# Greasy Pockets, Charged Rims: Reshaping a Minibinder for a HIT Family Protein

The target is a HIT family protein from Flavobacteriaceae, and the site chosen on it poses a mixed chemical problem. Nonpolar side chains lie close to lysines, histidines and glutamates, and a strand offers its backbone for pairing. A binder has to bury grease, match charge and keep its own strand in register, all at once. The 94-residue minibinder below is altered step by step, and each swap is tried on the best design so far, the incumbent. Every structure and every effect on binding described here is a computed estimate that no experiment has yet tested.

Target sequence: MDCILCKIKEQTVPYSGVIAKTKYWTIMVSREQHTLGTLIVFHNTHTVRFSSISKQALLEFQHIQVTFEKALSSLFNPDLFNYLQCGNQVEHLHFHLIPRYKSSRNYHNQEFVDINYGNSVKETHKITSDAFITLLKHSIQCEIHPF

Starting binder sequence: SEEEDRAFLAYVDRVLAEAKASGTDAVLAYNFLTGEITIVRAGDGSAPPRRFRLGPSPPDDDDDEDSSIELYLQFAPDEAEFAAAAIRRALARR

The starting binder lays its third strand along the target, pairing backbone to backbone with the target's Ile19 and Lys21. Loops and the second helix supply most of the other contacts.

## Arg93→Glu + Arg94→Val

As a result of Arg93→Glu + Arg94→Val, affinity is predicted to decrease, so the incumbent stays. Arg93, on the binder's second helix, forms a salt bridge with the target's Glu143 and hydrogen-bonds to and packs against its His145. Arg94, just beyond, rests on the target's Phe147. The variant's placement is too uncertain to read new contacts. Charge is a likely factor: Glu93 would bring a negative group toward the negative Glu143. The share due to Val94 cannot be separated.

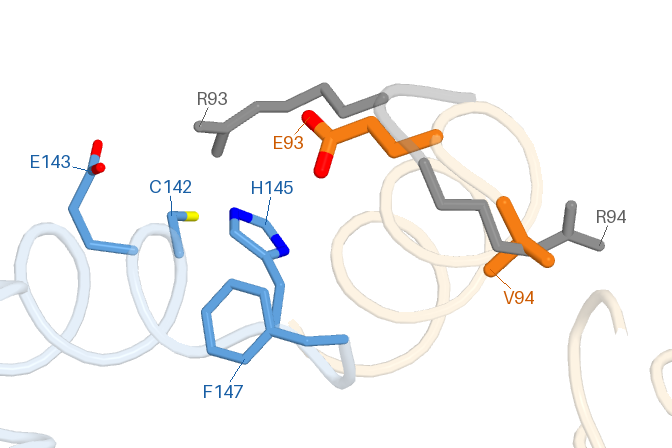
Close-up of Arg93→Glu + Arg94→Val near the target's Cys142, Glu143, His145 and Phe147, with the old side chains gray, the new ones orange and the target's residues blue. In every panel, a dashed line is a polar contact in that particular model; some don't hold up in repeat predictions, and the text doesn't count them.

## Leu54→Ile + Glu79→Lys

The complex between the target and the Leu54→Ile + Glu79→Lys variant is predicted to bind far less tightly than the incumbent, which is kept. Leu54, in a binder loop, packs against the target's Phe147. Glu79, in another loop, makes a salt bridge with the target's Lys137 and both hydrogen-bonds to and packs on His138. No dependable pose emerges for the variant. Lys79 would probably repel Lys137, since both are positive, though Ile54 may also contribute.

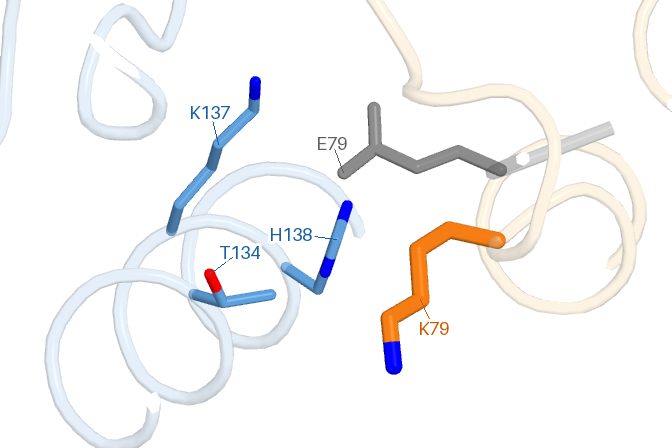
Close-up of Glu79→Lys beside the target's Thr134, Lys137 and His138.

## Phe32→Tyr + Leu73→Phe + Phe82→Leu

Binding with Phe32→Tyr + Leu73→Phe + Phe82→Leu is predicted to worsen greatly, and the incumbent stands. In the incumbent, loop residue Phe32 packs on the target's His63, and Phe82 on the second helix packs on His138 and Cys142. Leu73, on the third strand, only grazes the target's Ile19, Ala20 and Ile144. The variant's position is unresolved, so the contacts cannot say which of the three swaps does the harm.

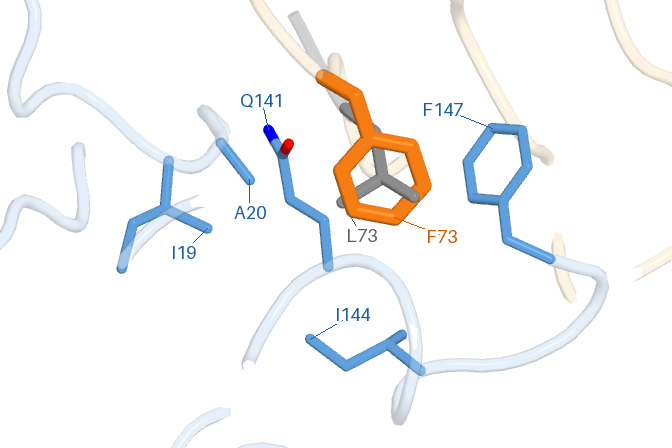
Close-up of Leu73→Phe near the target's Ile19, Ala20, Gln141, Ile144 and Phe147.

## Phe8→Trp + Leu73→Phe + Phe82→Leu

If Phe8→Trp + Leu73→Phe + Phe82→Leu goes ahead, the incumbent is expected to be much the better binder of the target, and it stays in place. Phe8 sits on the binder's first helix with no steady contact to the target. The other two positions are those of the previous step: Leu73 skimming the target's strand, Phe82 packed on His138 and Cys142. Again the model is unsure where the variant sits, and the cause stays open.

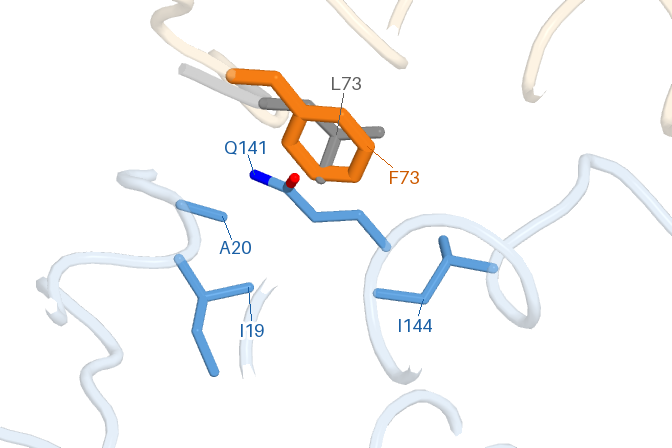
Close-up of Leu73→Phe near the target's Ile19, Ala20, Gln141 and Ile144.

## Ser68→Leu + Leu73→Phe

With Ser68→Leu + Leu73→Phe, binding is predicted to weaken, and neither swap is kept. Ser68, in a loop, only grazes the target's Gln56, and Leu68 finds no steady contact. Phe73, by contrast, packs on the target's Ala20, Gln141, Ile144 and Phe147. Elsewhere, the binder's Leu28 and Phe75 gain packing on Phe147 and Tyr30 gains a hydrogen bond to His145, while Arg94 loses Phe147. These contacts do not explain the decline: a longer list of them is no guarantee of tighter predicted binding.

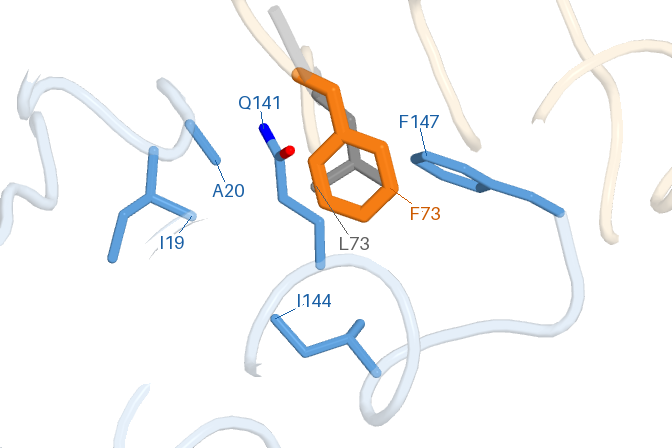
Close-up of Leu73→Phe among the target's Ile19, Ala20, Gln141, Ile144 and Phe147.

## Glu79→Phe + Phe82→Leu + Leu91→Glu

As a result of Glu79→Phe + Phe82→Leu + Leu91→Glu, affinity is predicted to fall sharply, leaving the incumbent unchanged. Glu79 holds the target's Lys137 by a salt bridge and also engages His138, on which Phe82 packs too, along with Cys142. Leu91, on the second helix, lightly touches the target's Phe147. The variant has no trustworthy pose. Phe79 carries no charge to answer Lys137, which probably matters, but three swaps came together and none can be blamed alone.

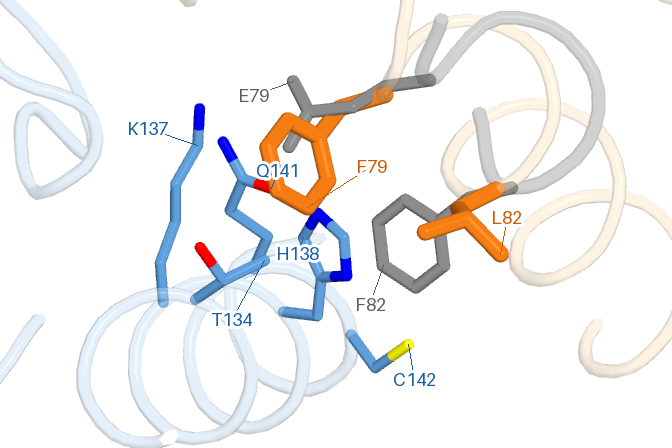
Close-up of Glu79→Phe + Phe82→Leu, laid onto the earlier design's pose, near the target's Thr134, Lys137, His138, Gln141 and Cys142.

## Leu54→Tyr + Glu79→Asn

The complex between the target and the Leu54→Tyr + Glu79→Asn variant is predicted to bind far less tightly than the incumbent, which remains. Leu54 packs on the target's Phe147, and Glu79 is again the partner of Lys137 and His138. The variant's contacts cannot be trusted. Asn79 is polar but neutral, so it cannot replace the salt bridge to Lys137, a plausible part of the loss alongside whatever Tyr54 does.

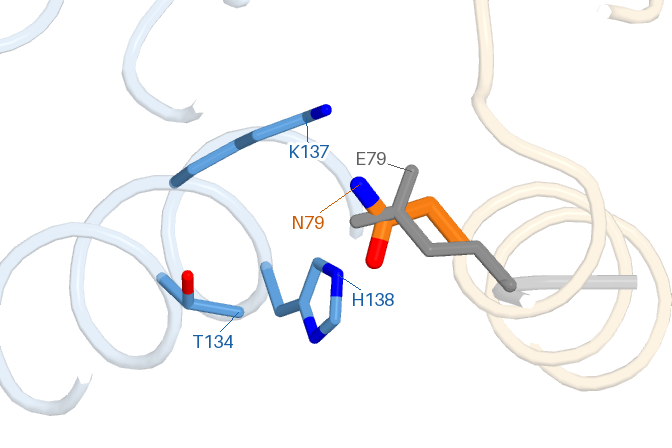
Close-up of Glu79→Asn, laid onto the earlier design's pose, beside the target's Thr134, Lys137 and His138.

## Leu71→Ser + Glu79→Asp

Binding with Leu71→Ser + Glu79→Asp is predicted to worsen greatly, and the incumbent holds its place. Leu71, on the third strand, packs on the target's Ala20 and Ile144, while Glu79 pairs with Lys137 and His138. The variant's pose is not reliable. Ser71 is small and polar where the target is nonpolar, which likely costs packing. Asp79 keeps the negative charge on a shorter side chain, so its own effect is harder to judge.

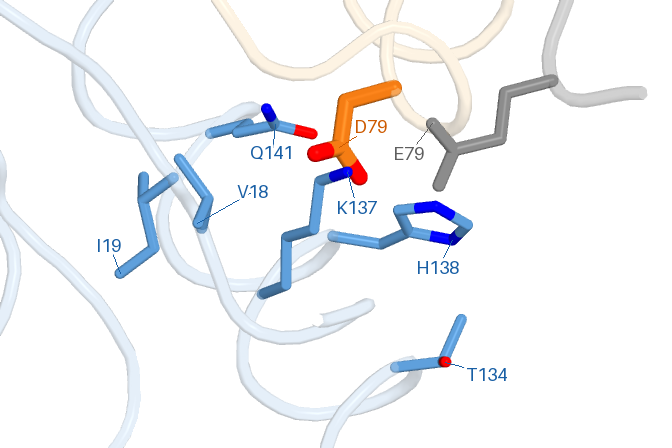
Close-up of Glu79→Asp, laid onto the earlier design's pose, near the target's Val18, Ile19, Thr134, Lys137, His138 and Gln141.

## Leu73→Val + Gln74→Ile

If Leu73→Val + Gln74→Ile goes ahead, the incumbent is expected to be greatly outperformed as a binder of the target. Both swaps are carried forward in a new incumbent. Where Leu73 only grazed the target, Val73 packs on its Gln141 and Ile144. Next along the strand, Ile74 keeps the backbone pairing with Ile19 and the backbone hydrogen bond to Gln141, but loses the one to Lys137. The binder's Phe82 also gains packing on Gln141. Valine and isoleucine are nonpolar and favor strands, which may suit both positions, though the two swaps are not separated.

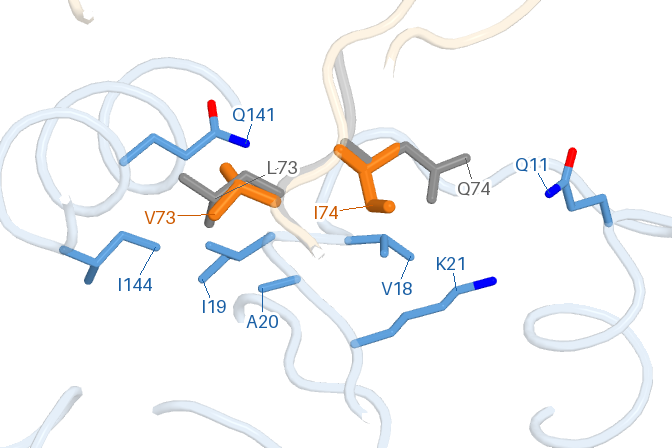
Close-up of Leu73→Val + Gln74→Ile near the target's Gln11, Val18, Ile19, Ala20, Lys21, Gln141 and Ile144.

## Tyr30→Phe + Phe32→Tyr

With Tyr30→Phe + Phe32→Tyr, binding is predicted to weaken sharply, and the incumbent stays. On the first strand, Tyr30 packs on the target's Pro146, and Phe30 adds His145. Phe32 packs on His63, whereas Tyr32 packs on Thr67, His145 and Pro146 and hydrogen-bonds to the backbone of Ile144. Leu71 gains packing on Phe68 and Ile144, and Ile74 on Lys21. In exchange, Ile74 loses its backbone pairing with Ile19, Val73 loses Ile144 and Phe75 loses Gln141. The disturbed strand may outweigh the new contacts.

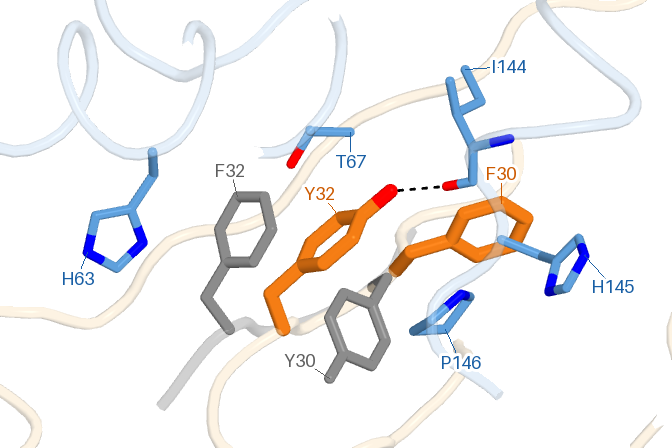
Close-up of Tyr30→Phe + Phe32→Tyr near the target's His63, Thr67, Ile144, His145 and Pro146.

## Phe82→Val + Ala85→Glu

As a result of Phe82→Val + Ala85→Glu, affinity is predicted to hold about level, so the incumbent is retained. Phe82 packs on the target's His138, Gln141 and Cys142; the smaller Val82 keeps only His138. One helical turn on, Ala85 has no steady contact, while Glu85 packs on Cys142. Tyr30 gains packing on Ile144 and a hydrogen bond to its backbone, and Leu71 gains Phe68. Ile37 loses Pro146, Tyr72 loses Thr22 and Ala90 loses His145. Gains and losses may roughly cancel.

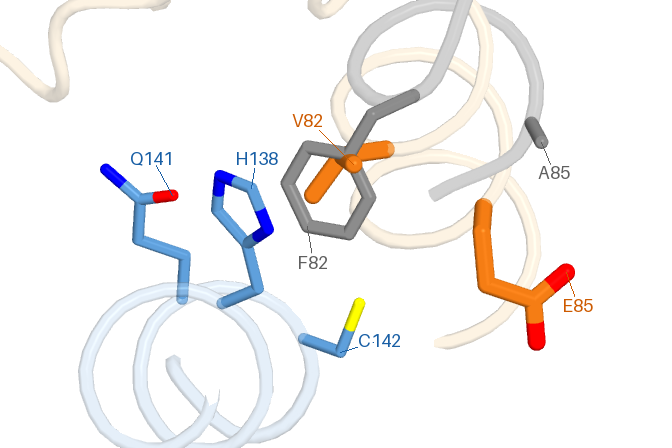
Close-up of Phe82→Val + Ala85→Glu near the target's His138, Gln141 and Cys142.

## Asp25→Tyr + Gly55→Phe + Leu71→Ala

The complex between the target and the Asp25→Tyr + Gly55→Phe + Leu71→Ala variant is predicted to bind far less tightly than the incumbent, which stays. Asp25, in a loop, grazes the target's Gln11, and Gly55, in another, has no steady contact. Leu71 packs on Ala20. With no firm pose for the variant, the cause is uncertain, but Ala71 offers much less nonpolar surface than leucine, which probably hurts.

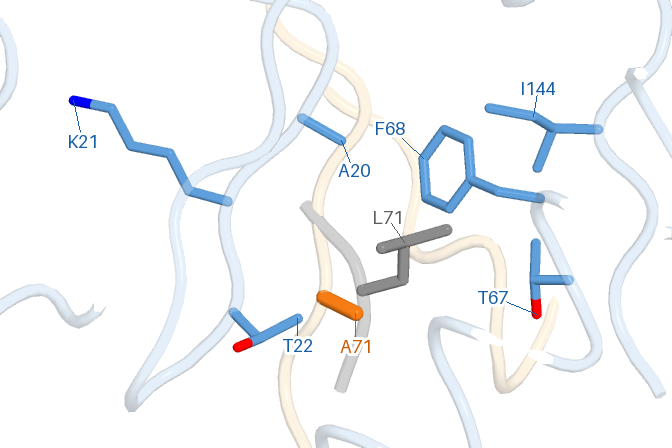
Close-up of Leu71→Ala near the target's Ala20, Lys21, Thr22, Thr67, Phe68 and Ile144.

## Val73→Ser + Phe82→Tyr

Binding with Val73→Ser + Phe82→Tyr is predicted to worsen greatly, and the incumbent is kept. Val73 packs on the target's Gln141 and Ile144, but Ser73 merely brushes them, along with Ile19 and Ala20. Tyr82 still packs on His138 and Cys142 and adds a hydrogen bond to the backbone of His138, while losing Gln141. Small, polar Ser73 is a likely contributor, since it gives up nonpolar packing, though Tyr82 is not cleared.

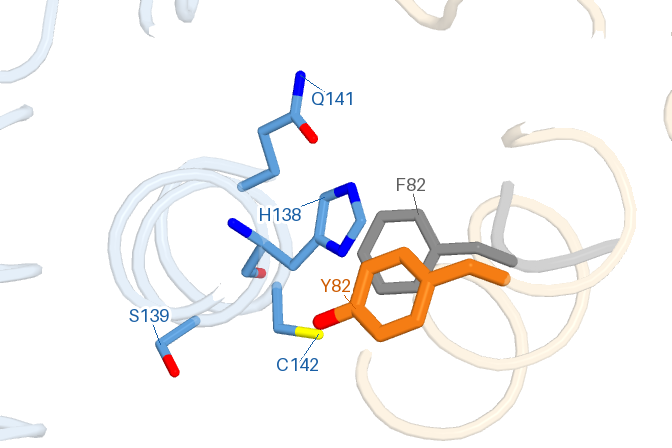
Close-up of Phe82→Tyr near the target's His138, Ser139, Gln141 and Cys142.

## Phe32→Tyr + Tyr72→Asp + Phe82→Val

If Phe32→Tyr + Tyr72→Asp + Phe82→Val goes ahead, the incumbent is expected to be outperformed as a binder of the target. All three swaps are carried forward, and this variant becomes the incumbent. Tyr32 keeps the packing on His63, adds Pro146 and hydrogen-bonds to Thr67. On the third strand, Asp72 keeps the backbone pairing with Lys21 but gives up side-chain packing on Lys21 and Thr22. Val82 retains only His138. Tyr30 gains Phe147, Ala86 gains Cys142 and Arg89 gains Glu143, while Ile37, Ala90 and Leu91 lose Pro146, His145 and Phe147 respectively. Tyr32's added polar contact may help, but the credit cannot be divided.

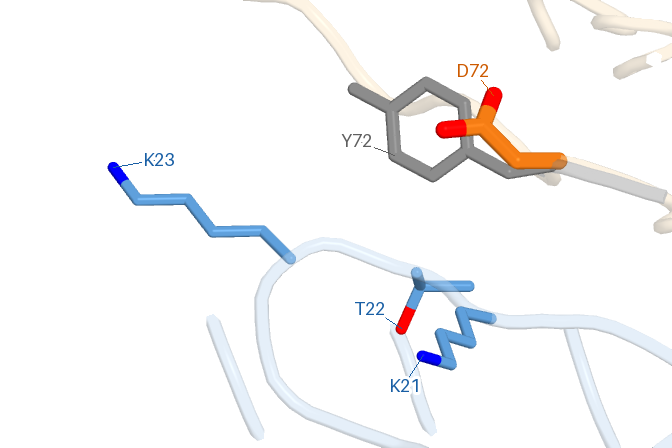
Close-up of Tyr72→Asp near the target's Lys21, Thr22 and Lys23.

## Ala29→Arg + Ser67→Asp

With Ala29→Arg + Ser67→Asp, binding is predicted to weaken, and the incumbent stays. Ala29 lies on the first strand and Ser67 in a loop. Neither touches the target steadily, before or after the swap, so the contacts leave the decline unexplained.

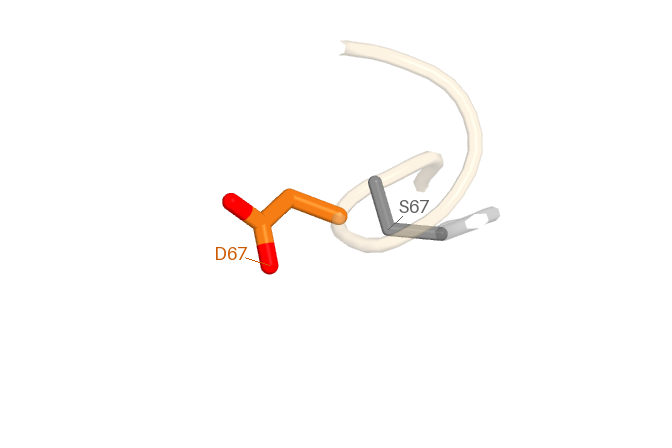
Close-up of Ser67→Asp, where no target residue is near enough to be drawn.

## Asp61→Pro + Ser67→Asp + Ala85→Glu

As a result of Asp61→Pro + Ser67→Asp + Ala85→Glu, affinity is predicted to drop sharply, and the incumbent remains. Loop residue Asp61 has no steady contact, and neither does Pro61. Asp67 now skims the target's His63, and Glu85 packs on Cys142, which Ala85 only grazed. Ile74 gains packing on Val18 and Ile19, while Tyr30 loses Phe147 and Arg89 loses Glu143. These modest changes do not account for so large a drop.

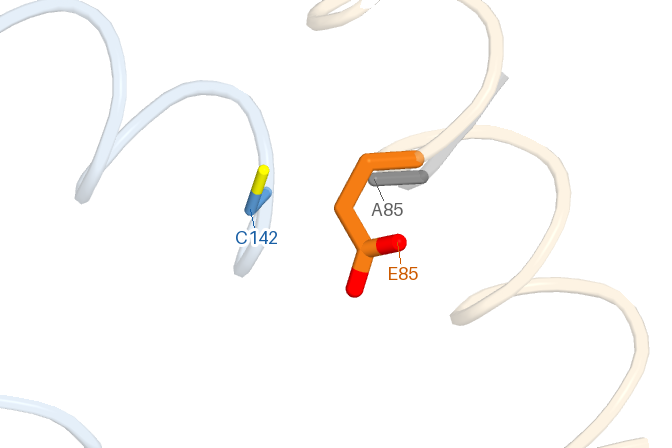
Close-up of Ala85→Glu beside the target's Cys142.

## Tyr30→Phe + Glu70→Val + Ala85→Glu

The complex between the target and the Tyr30→Phe + Glu70→Val + Ala85→Glu variant is predicted to bind about as tightly as the incumbent, which is kept. Phe30 packs on the target's Ile144, Pro146 and Phe147 just as Tyr30 does, which suggests that the aromatic ring matters more here than the hydroxyl. Glu70, on the third strand, grazes Lys21, Thr22 and Lys23; Val70 still grazes the first two. Glu85 packs on Cys142, and Arg93 takes over the packing on Glu143 that Arg89 gives up.

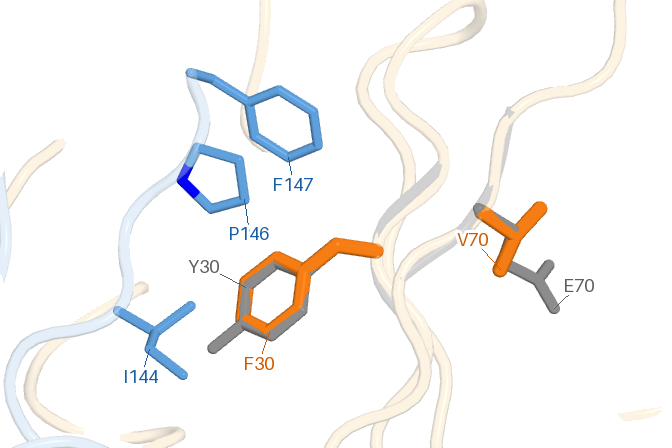
Close-up of Tyr30→Phe + Glu70→Val near the target's Ile144, Pro146 and Phe147.

## Ser67→Asp + Glu70→Val

Binding with Ser67→Asp + Glu70→Val is predicted to hold about steady, and the incumbent is not replaced. Asp67, like Ser67, has no steady contact with the target. Val70 grazes Lys21, Thr22 and Lys23 just as Glu70 does. With so little changed at the interface, a level result is unsurprising.

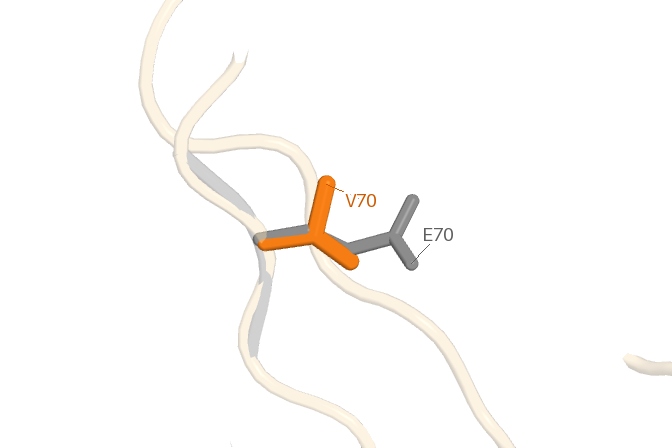
Close-up of Glu70→Val, where no target residue is near enough to be drawn.

## The best design

The best design overall is the starting binder with Phe32→Tyr, Tyr72→Asp, Leu73→Val, Gln74→Ile and Phe82→Val. It is predicted to bind far more tightly than the start.

Best binder sequence: SEEEDRAFLAYVDRVLAEAKASGTDAVLAYNYLTGEITIVRAGDGSAPPRRFRLGPSPPDDDDDEDSSIELDVIFAPDEAEVAAAAIRRALARR

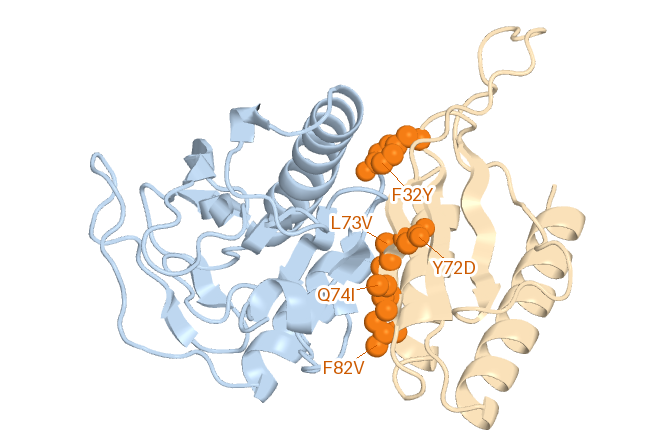
The whole final complex, with the target pale blue, the binder pale orange and the side chains that differ from the start shown as orange spheres.

## What this target wants from a binder

The predictions favor a third strand that keeps its backbone paired with the target's Ile19 and Lys21. Along it, position 71 calls for a large nonpolar side chain: leucine packs on Ala20 and Phe68, and the variants with serine or alanine there fared far worse, though always with other swaps. Position 73 seems to suit valine, which packs on Gln141 and Ile144; variants with phenylalanine or serine lost ground, again in company. Isoleucine at 74 arrived with Val73, so its own value is unproven, as is that of Asp72.

Charge should be matched at the rim. Glu79 faces the target's Lys137 and His138, and every variant that replaced it, even with aspartate, was predicted to be far worse, though never tested alone. Arg89 and Arg93 both form salt bridges with Glu143, so an acidic residue at 93 is best avoided.

Near the target's C-terminal end, an aromatic residue at 30 packs on Ile144, Pro146 and Phe147, and phenylalanine appears to serve as well as tyrosine in the later design. Leucine at 54 packs on Phe147 and is a sensible residue to keep, although its replacements were tried only alongside changes to Glu79. Tyrosine at 32 depends on context, appearing in both favored and disfavored combinations. Position 82 tolerates valine, so a large aromatic is not essential there.

Away from the main contacts, Val70 and Glu85 look close to neutral in some combinations. Arg29 and Pro61 each appeared in a variant that lost ground without a visible cause, so caution is wise even where a side chain does not touch the target.